The target is an S24 family peptidase from Rhodocytophaga.

Target sequence: MKANLIYSDEQVIFITNDTAMMPQLMPGSMLAGQYIETYSWTSQCNGVYAIILDSGLVLIRRIKENELLNKGLLKLHSDNPSHEPQTIMADDIHSMYSIDEILKQAVI

Starting antibody Fv, numbered sequentially along each chain: VH: EVKLVESGGGLVQPGGSRKLSCAASGFTFSDYSMAWVRQAPGKGPEWVAFINWDGGLTYYADTVTGRFTISRENAKNTLYLEMSSLRSEDTAMYYCARDLSRRKLSLRIAYWGQGTSVTVSS VL: DVVMTQTPLSLPVSLGDQASISCRSSQSLDEEQTSRVIHWYLQKPGQSPKLLIYKLSNRFSGVPDRFSGSGSGTDFTLKISRVEAEDLGVYFCSQSNFLYQTFGGGTKLEIK

Computed backbone of the complex, before any changes:
Amino acid sequence: MKANLIYSDEQVIFITNDTAMMPQLMPGSMLAGQYIETYSWTSQCNGVYAIILDSGLVLIRRIKENELLNKGLLKLHSDNPSHEPQTIMADDIHSMYSIDEILKQAVI
Amino acid sequence: EVKLVESGGGLVQPGGSRKLSCAASGFTFSDYSMAWVRQAPGKGPEWVAFINWDGGLTYYADTVTGRFTISRENAKNTLYLEMSSLRSEDTAMYYCARDLSRRKLSLRIAYWGQGTSVTVSS
Amino acid sequence: DVVMTQTPLSLPVSLGDQASISCRSSQSLDEEQTSRVIHWYLQKPGQSPKLLIYKLSNRFSGVPDRFSGSGSGTDFTLKISRVEAEDLGVYFCSQSNFLYQTFGGGTKLEIK
């Protein structure tokens, strides 16, 4: 499942389409993401990120500890407690964006 | 055809320096991460250094950190390894190596050059 | 650090035999990791290593189907169903770990 992407000034706009980041991010919310250069992937933590996989799947998740350098793994956490953490291999990652702001919060 | 040709090896005294070069052809060099791997006689290969496709990320084996520098010139399709403070345990065949996948950080070496020999001996 | 241990060190065979080469990682891997990080290389005499199997069981371009890789946890196996003269040489297993790889010490496949 692919998110819609809108490009502007090295920012990308993501539209959430699942419940993994509820209650803070409802499905349909618009988020601004900043591209992360590959040399910075190993230092990303304590924030919300859009991770684009080679399959085209976009995951909007929290990184708490970054284990890329030590284990080649990235553990993605959901703010919604009913969603379990998800481990992805570095090999599956196409690109990363840091989520800098909420442009539009979806209304219930 | 992917082709990697190393040069710059030879006999060097302990404490000396060498700069190895690897000429790449048959693929878009700037799309691939590269590595140097060495192999002492009768031993398995040992990864030495990594550099990503644009040169922005480098990583080194603990055994060479601070003494070796990997670099690349994408405009010249050339990979380099600068070696300093050489020791007898650095004696090996040194291979230029290309990653399997376009623009992926997960190193999986798919292509190796023919190697260039470095002998550190007094 | 990950250590890859290969057995046997030398494997004498007759042409046409089945051959089996073992590799053990000092790090236990789950099934997802195993399918991504284990690779095999062949180094013929006087040549550099060549990729044979990547990601546990995938044959690289031009590799005959008599080669197969398998394993889980810490134990991995390369099988050659019918050894041919061109298969002789030293086989290395490898584990990738993001920006680097570790290699086994090798298994020499040779004629009895």

All structures described here, and every gain, loss or lack of change, are computed rather than measured.

## Variant 1: heavy-chain L105→Y

The swap L105→Y in heavy-chain CDR-H3 is predicted to be deleterious relative to the starting design, the initial baseline. Leucine rests against T38 and W41 in a target helix, whereas the tyrosine variant cannot be placed reliably on the target. A longer, rigid ring may fit poorly here, and leucine stays.

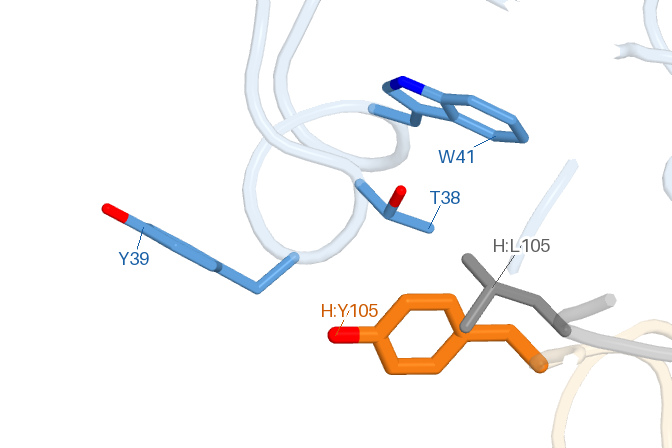
Heavy-chain L105→Y, with the old side chain in gray, the new one in orange and target T38, Y39 and W41 in blue. These views use one predicted model apiece and draw its polar contacts as dashes; some don't hold up in repeat predictions, and the text doesn't count them.

## Variant 2: heavy-chain L57→D

Heavy-chain L57→D, in CDR-H2, scores below the baseline and is dropped. The leucine lies against target Y39, and no dependable binding geometry emerges with aspartate. A short, charged side chain probably covers the aromatic ring poorly and is costly to remove from water.

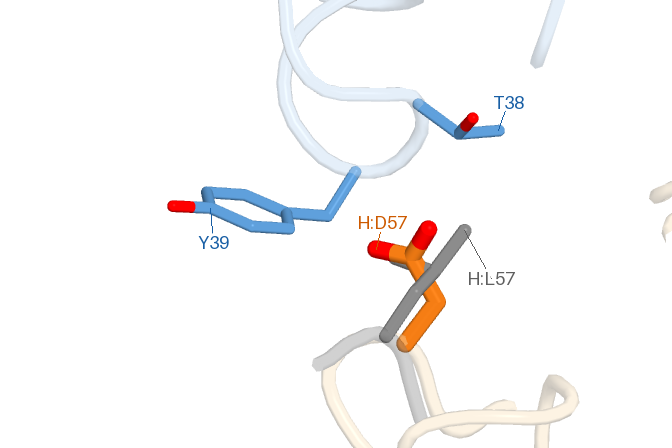
Heavy-chain L57→D beside target T38 and Y39.

## Variant 3: light-chain Q33→M

In light-chain CDR-L1, Q33→M is predicted to be neutral. Glutamine and methionine, both flexible and similar in size, each lean on target M89. Making the side chain less polar brings no new partner, and the baseline keeps glutamine.

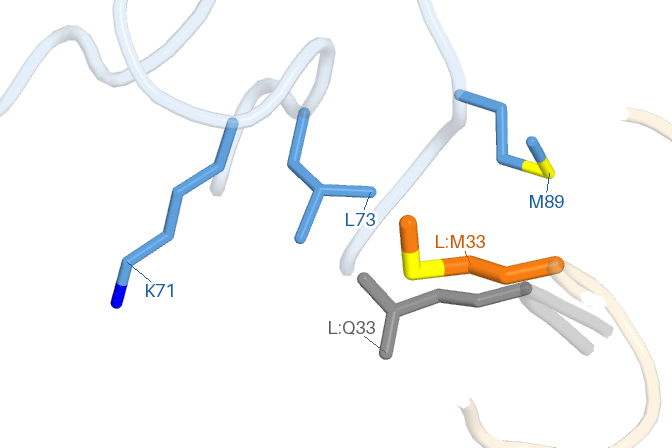
Light-chain Q33→M with target K71, L73 and M89.

## Variant 4: light-chain Q33→W

The calculation disfavors light-chain Q33→W, which is not retained. Glutamine contacts target M89, but the tryptophan complex is too uncertain for contacts to be assigned. One possible reading is that the fused rings are too bulky for this position.

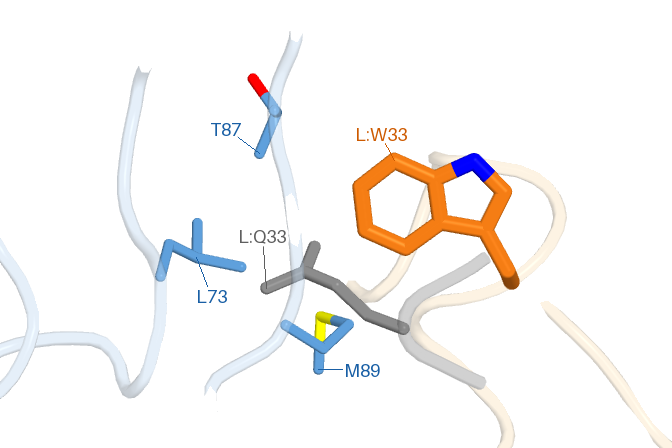
Light-chain Q33→W, overlaid on the earlier design's pose, with target L73, T87 and M89.

## Variant 5: light-chain Q33→Y

Light-chain Q33→Y is predicted to be beneficial and enters the baseline. Tyrosine keeps the contact with target M89 and also reaches L73. A single aromatic ring seems able to span these two hydrophobic strand residues, which glutamine and methionine do not, without the bulk of tryptophan.

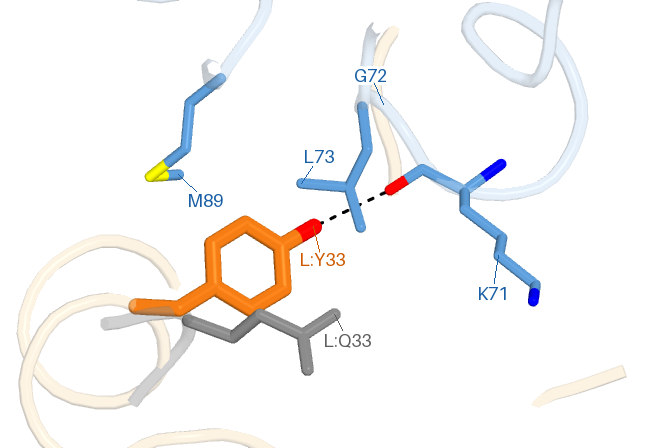
Light-chain Q33→Y near target K71, G72, L73 and M89.

## Variant 6: heavy-chain N52→Q

The heavy-chain CDR-H2 swap N52→Q scores about level with the baseline. Either amide forms a hydrogen bond to target T38, so the extra methylene appears to preserve the interaction without adding to it. Asparagine remains in place.

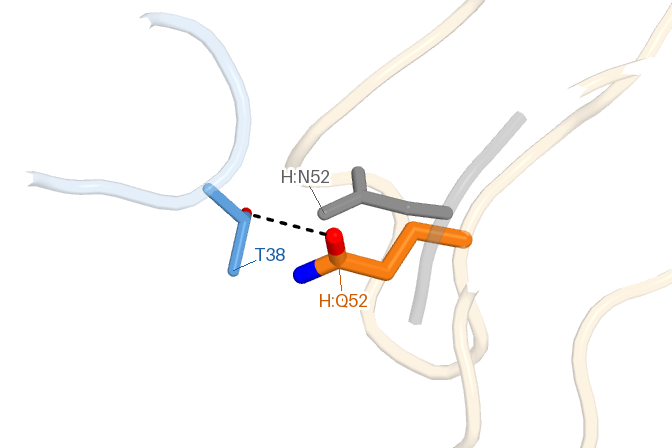
Heavy-chain N52→Q next to target T38.

## Variant 7: light-chain L99→E

Light-chain L99→E, in CDR-L3, is predicted to be severely damaging and is discarded. The original leucine meets L69 in a target loop, while glutamate leaves the binding arrangement unresolved. The likely cost is the replacement of a leucine–leucine contact with a charge facing a nonpolar surface.

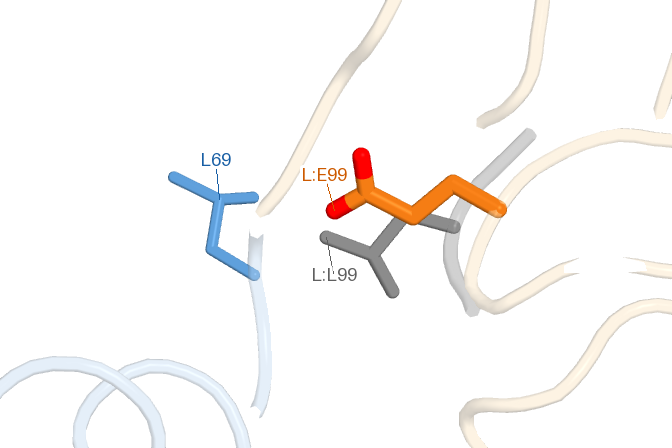
Light-chain L99→E alongside target L69.

## Variant 8: light-chain R36→L

The swap R36→L in light-chain CDR-L1 scores far below the baseline, so arginine stays. Arginine both lies against target M89 and forms a salt bridge with target D92. The leucine variant yields no trustworthy model of the complex. Leucine could in principle suit methionine but cannot pair with aspartate, which suggests that arginine's charge and reach matter.

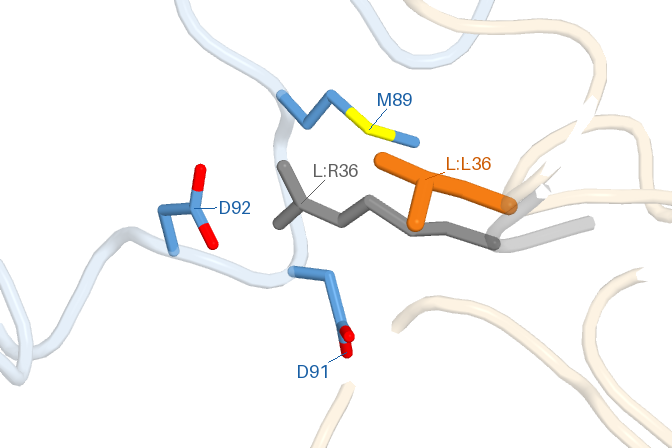
Light-chain R36→L with target M89, D91 and D92.

## Variant 9: light-chain F98→G

Light-chain F98→G, in CDR-L3, is strongly favored by the calculation and is carried forward. Phenylalanine contacts target T42, L68, L69, G72 and A90, whereas glycine only grazes the target loop from L68 to G72.

The new interactions arise elsewhere. Light-chain L99 gains a backbone-to-backbone hydrogen bond with target L69, light-chain Y100 settles against target N70, and heavy-chain Y59 forms a hydrogen bond to the same N70. Meanwhile, heavy-chain S106 loses its packing against target D91 and its hydrogen bond to that residue's backbone. Removing the ring, perhaps helped by glycine's backbone freedom, may let the neighbors seat better on the target loop. A side chain with extensive contacts can thus still be worth replacing.

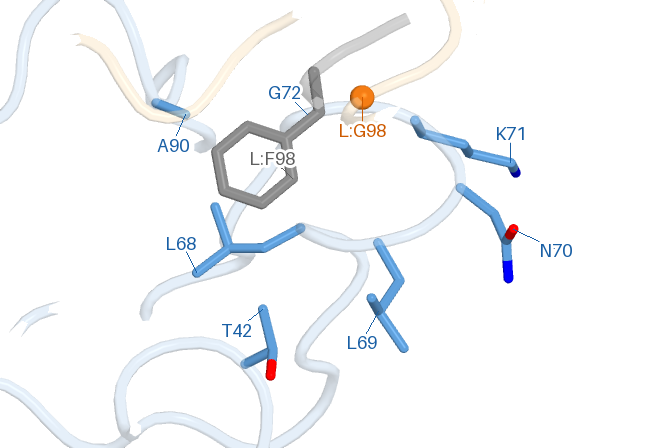
Light-chain F98→G amid target T42, L68 through G72, and A90.

## Variant 10: heavy-chain S106→Y

In heavy-chain CDR-H3, S106→Y is predicted to be tolerated, without benefit, and is not adopted. Serine only brushes target A90 and D91, while tyrosine lies against G72, M89 and A90. However, the salt bridge between light-chain K55 and target D91 disappears, possibly offsetting the added packing.

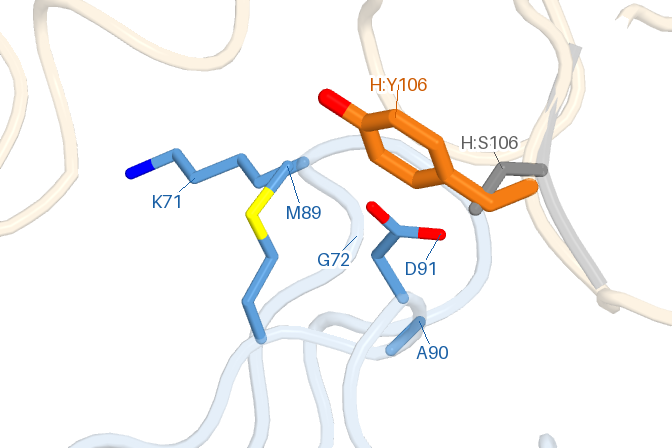
Heavy-chain S106→Y with target K71, G72, M89, A90 and D91.

## Variant 11: light-chain E32→Q

The calculation neither favors nor disfavors E32→Q in light-chain CDR-L1. In this baseline, neither side chain holds a persistent contact with the target, consistent with the charge making little difference. Glutamate is kept.

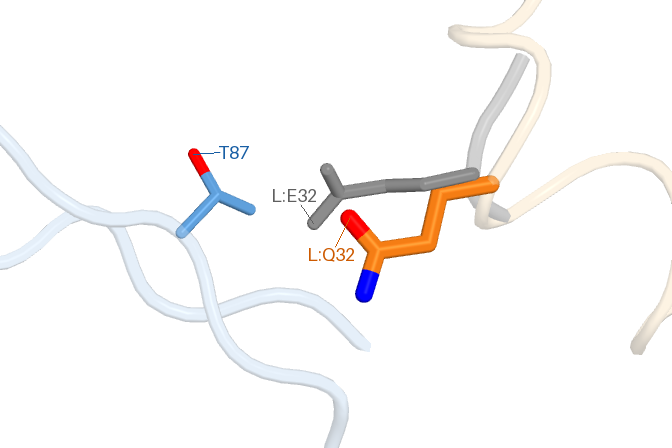
Light-chain E32→Q shown with target T87.

## Variant 12: heavy-chain N52→L

Heavy-chain N52→L is predicted to be advantageous and joins the baseline. By this stage the asparagine no longer has a stable target contact, its earlier hydrogen bond included. Leucine nestles against target T38 and Y39, and heavy-chain L105 gains a contact with target L68. Given the neutral result for glutamine in an earlier baseline, this helical patch seems to reward nonpolar coverage more than a longer amide.

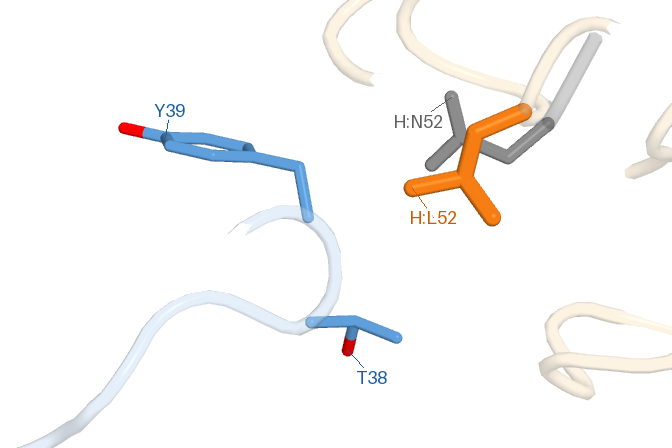
Heavy-chain N52→L beside target T38 and Y39.

## Variant 13: heavy-chain S106→N

Heavy-chain S106→N scores on a par with the baseline, which keeps serine. The serine now makes only glancing contact with target D91, and asparagine merely skims G72, A90 and D91. Neither small polar residue appears to engage the target enough to matter.

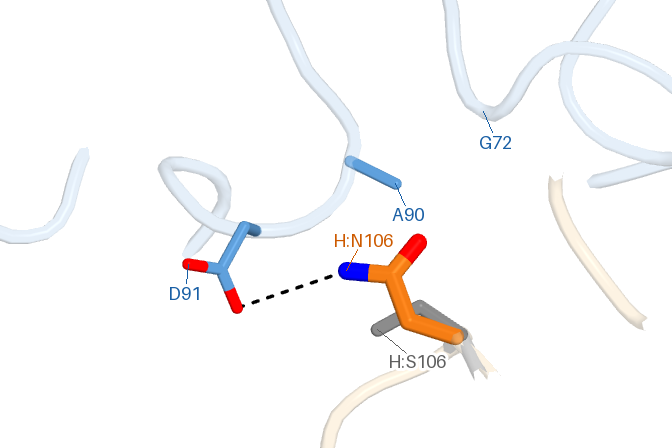
Heavy-chain S106→N near target G72, A90 and D91.

## Variant 14: light-chain Y33→F

A neutral effect is predicted for light-chain Y33→F, and tyrosine is retained. In the current baseline, tyrosine covers target L73, T87 and M89 and forms a hydrogen bond to the T87 backbone. Phenylalanine keeps the packing without that bond, implying that the ring contributes more than the hydroxyl.

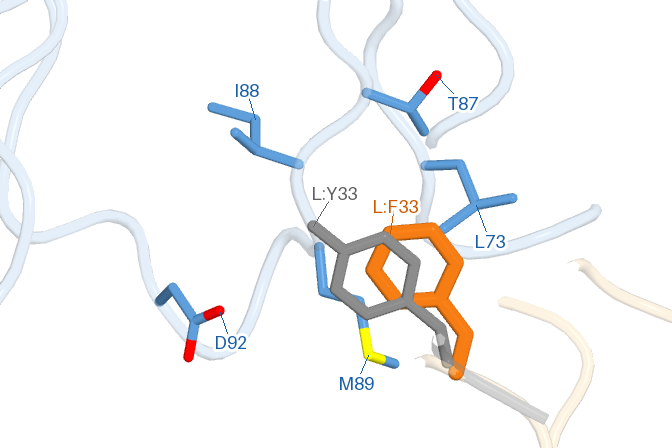
Light-chain Y33→F with target L73, T87, I88, M89 and D92.

## Final design and target preferences

The best design combines light-chain Q33→Y and F98→G with heavy-chain N52→L. It scores far above the starting design, and its interface is modelled with confidence.

Final sequence: VH: EVKLVESGGGLVQPGGSRKLSCAASGFTFSDYSMAWVRQAPGKGPEWVAFILWDGGLTYYADTVTGRFTISRENAKNTLYLEMSSLRSEDTAMYYCARDLSRRKLSLRIAYWGQGTSVTVSS VL: DVVMTQTPLSLPVSLGDQASISCRSSQSLDEEYTSRVIHWYLQKPGQSPKLLIYKLSNRFSGVPDRFSGSGSGTDFTLKISRVEAEDLGVYFCSQSNGLYQTFGGGTKLEIK

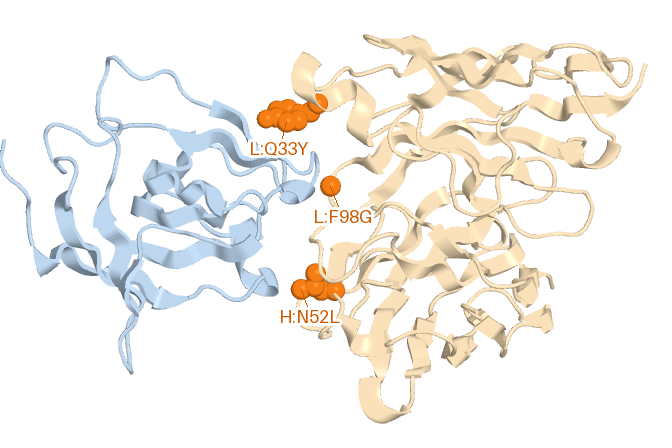
The whole final complex, with the target in pale blue, the binder in pale orange and side chains that differ from the start as orange spheres.

The predictions favor positive charge opposite the target's aspartates. Light-chain R36 pairs with target D92, light-chain K55 and heavy-chain R108 with D91, and heavy-chain K104 with D54, while also hydrogen bonding to the target backbone at D91 and I93. Of these binder positions, only R36 is tested by a swap.

Elsewhere they favor nonpolar side chains of fitting size. Heavy-chain leucines 52, 57 and 105, together with W53, cover the target helix at T38, Y39 and W41. A single aromatic ring at light-chain 33 suits target L73, T87 and M89. At the target loop, glycine at light-chain 98 appears to let light-chain L99 and Y100 and heavy-chain Y59 engage L69 and N70.

The calculations argue against acidic residues at heavy-chain 57 or light-chain 99, and against trading light-chain R36 for leucine. They also disfavor the bulk of tyrosine at heavy-chain 105, tryptophan at light-chain 33 and phenylalanine at light-chain 98. Heavy-chain 106 and light-chain 32 accept the swaps tried, with no predicted gain.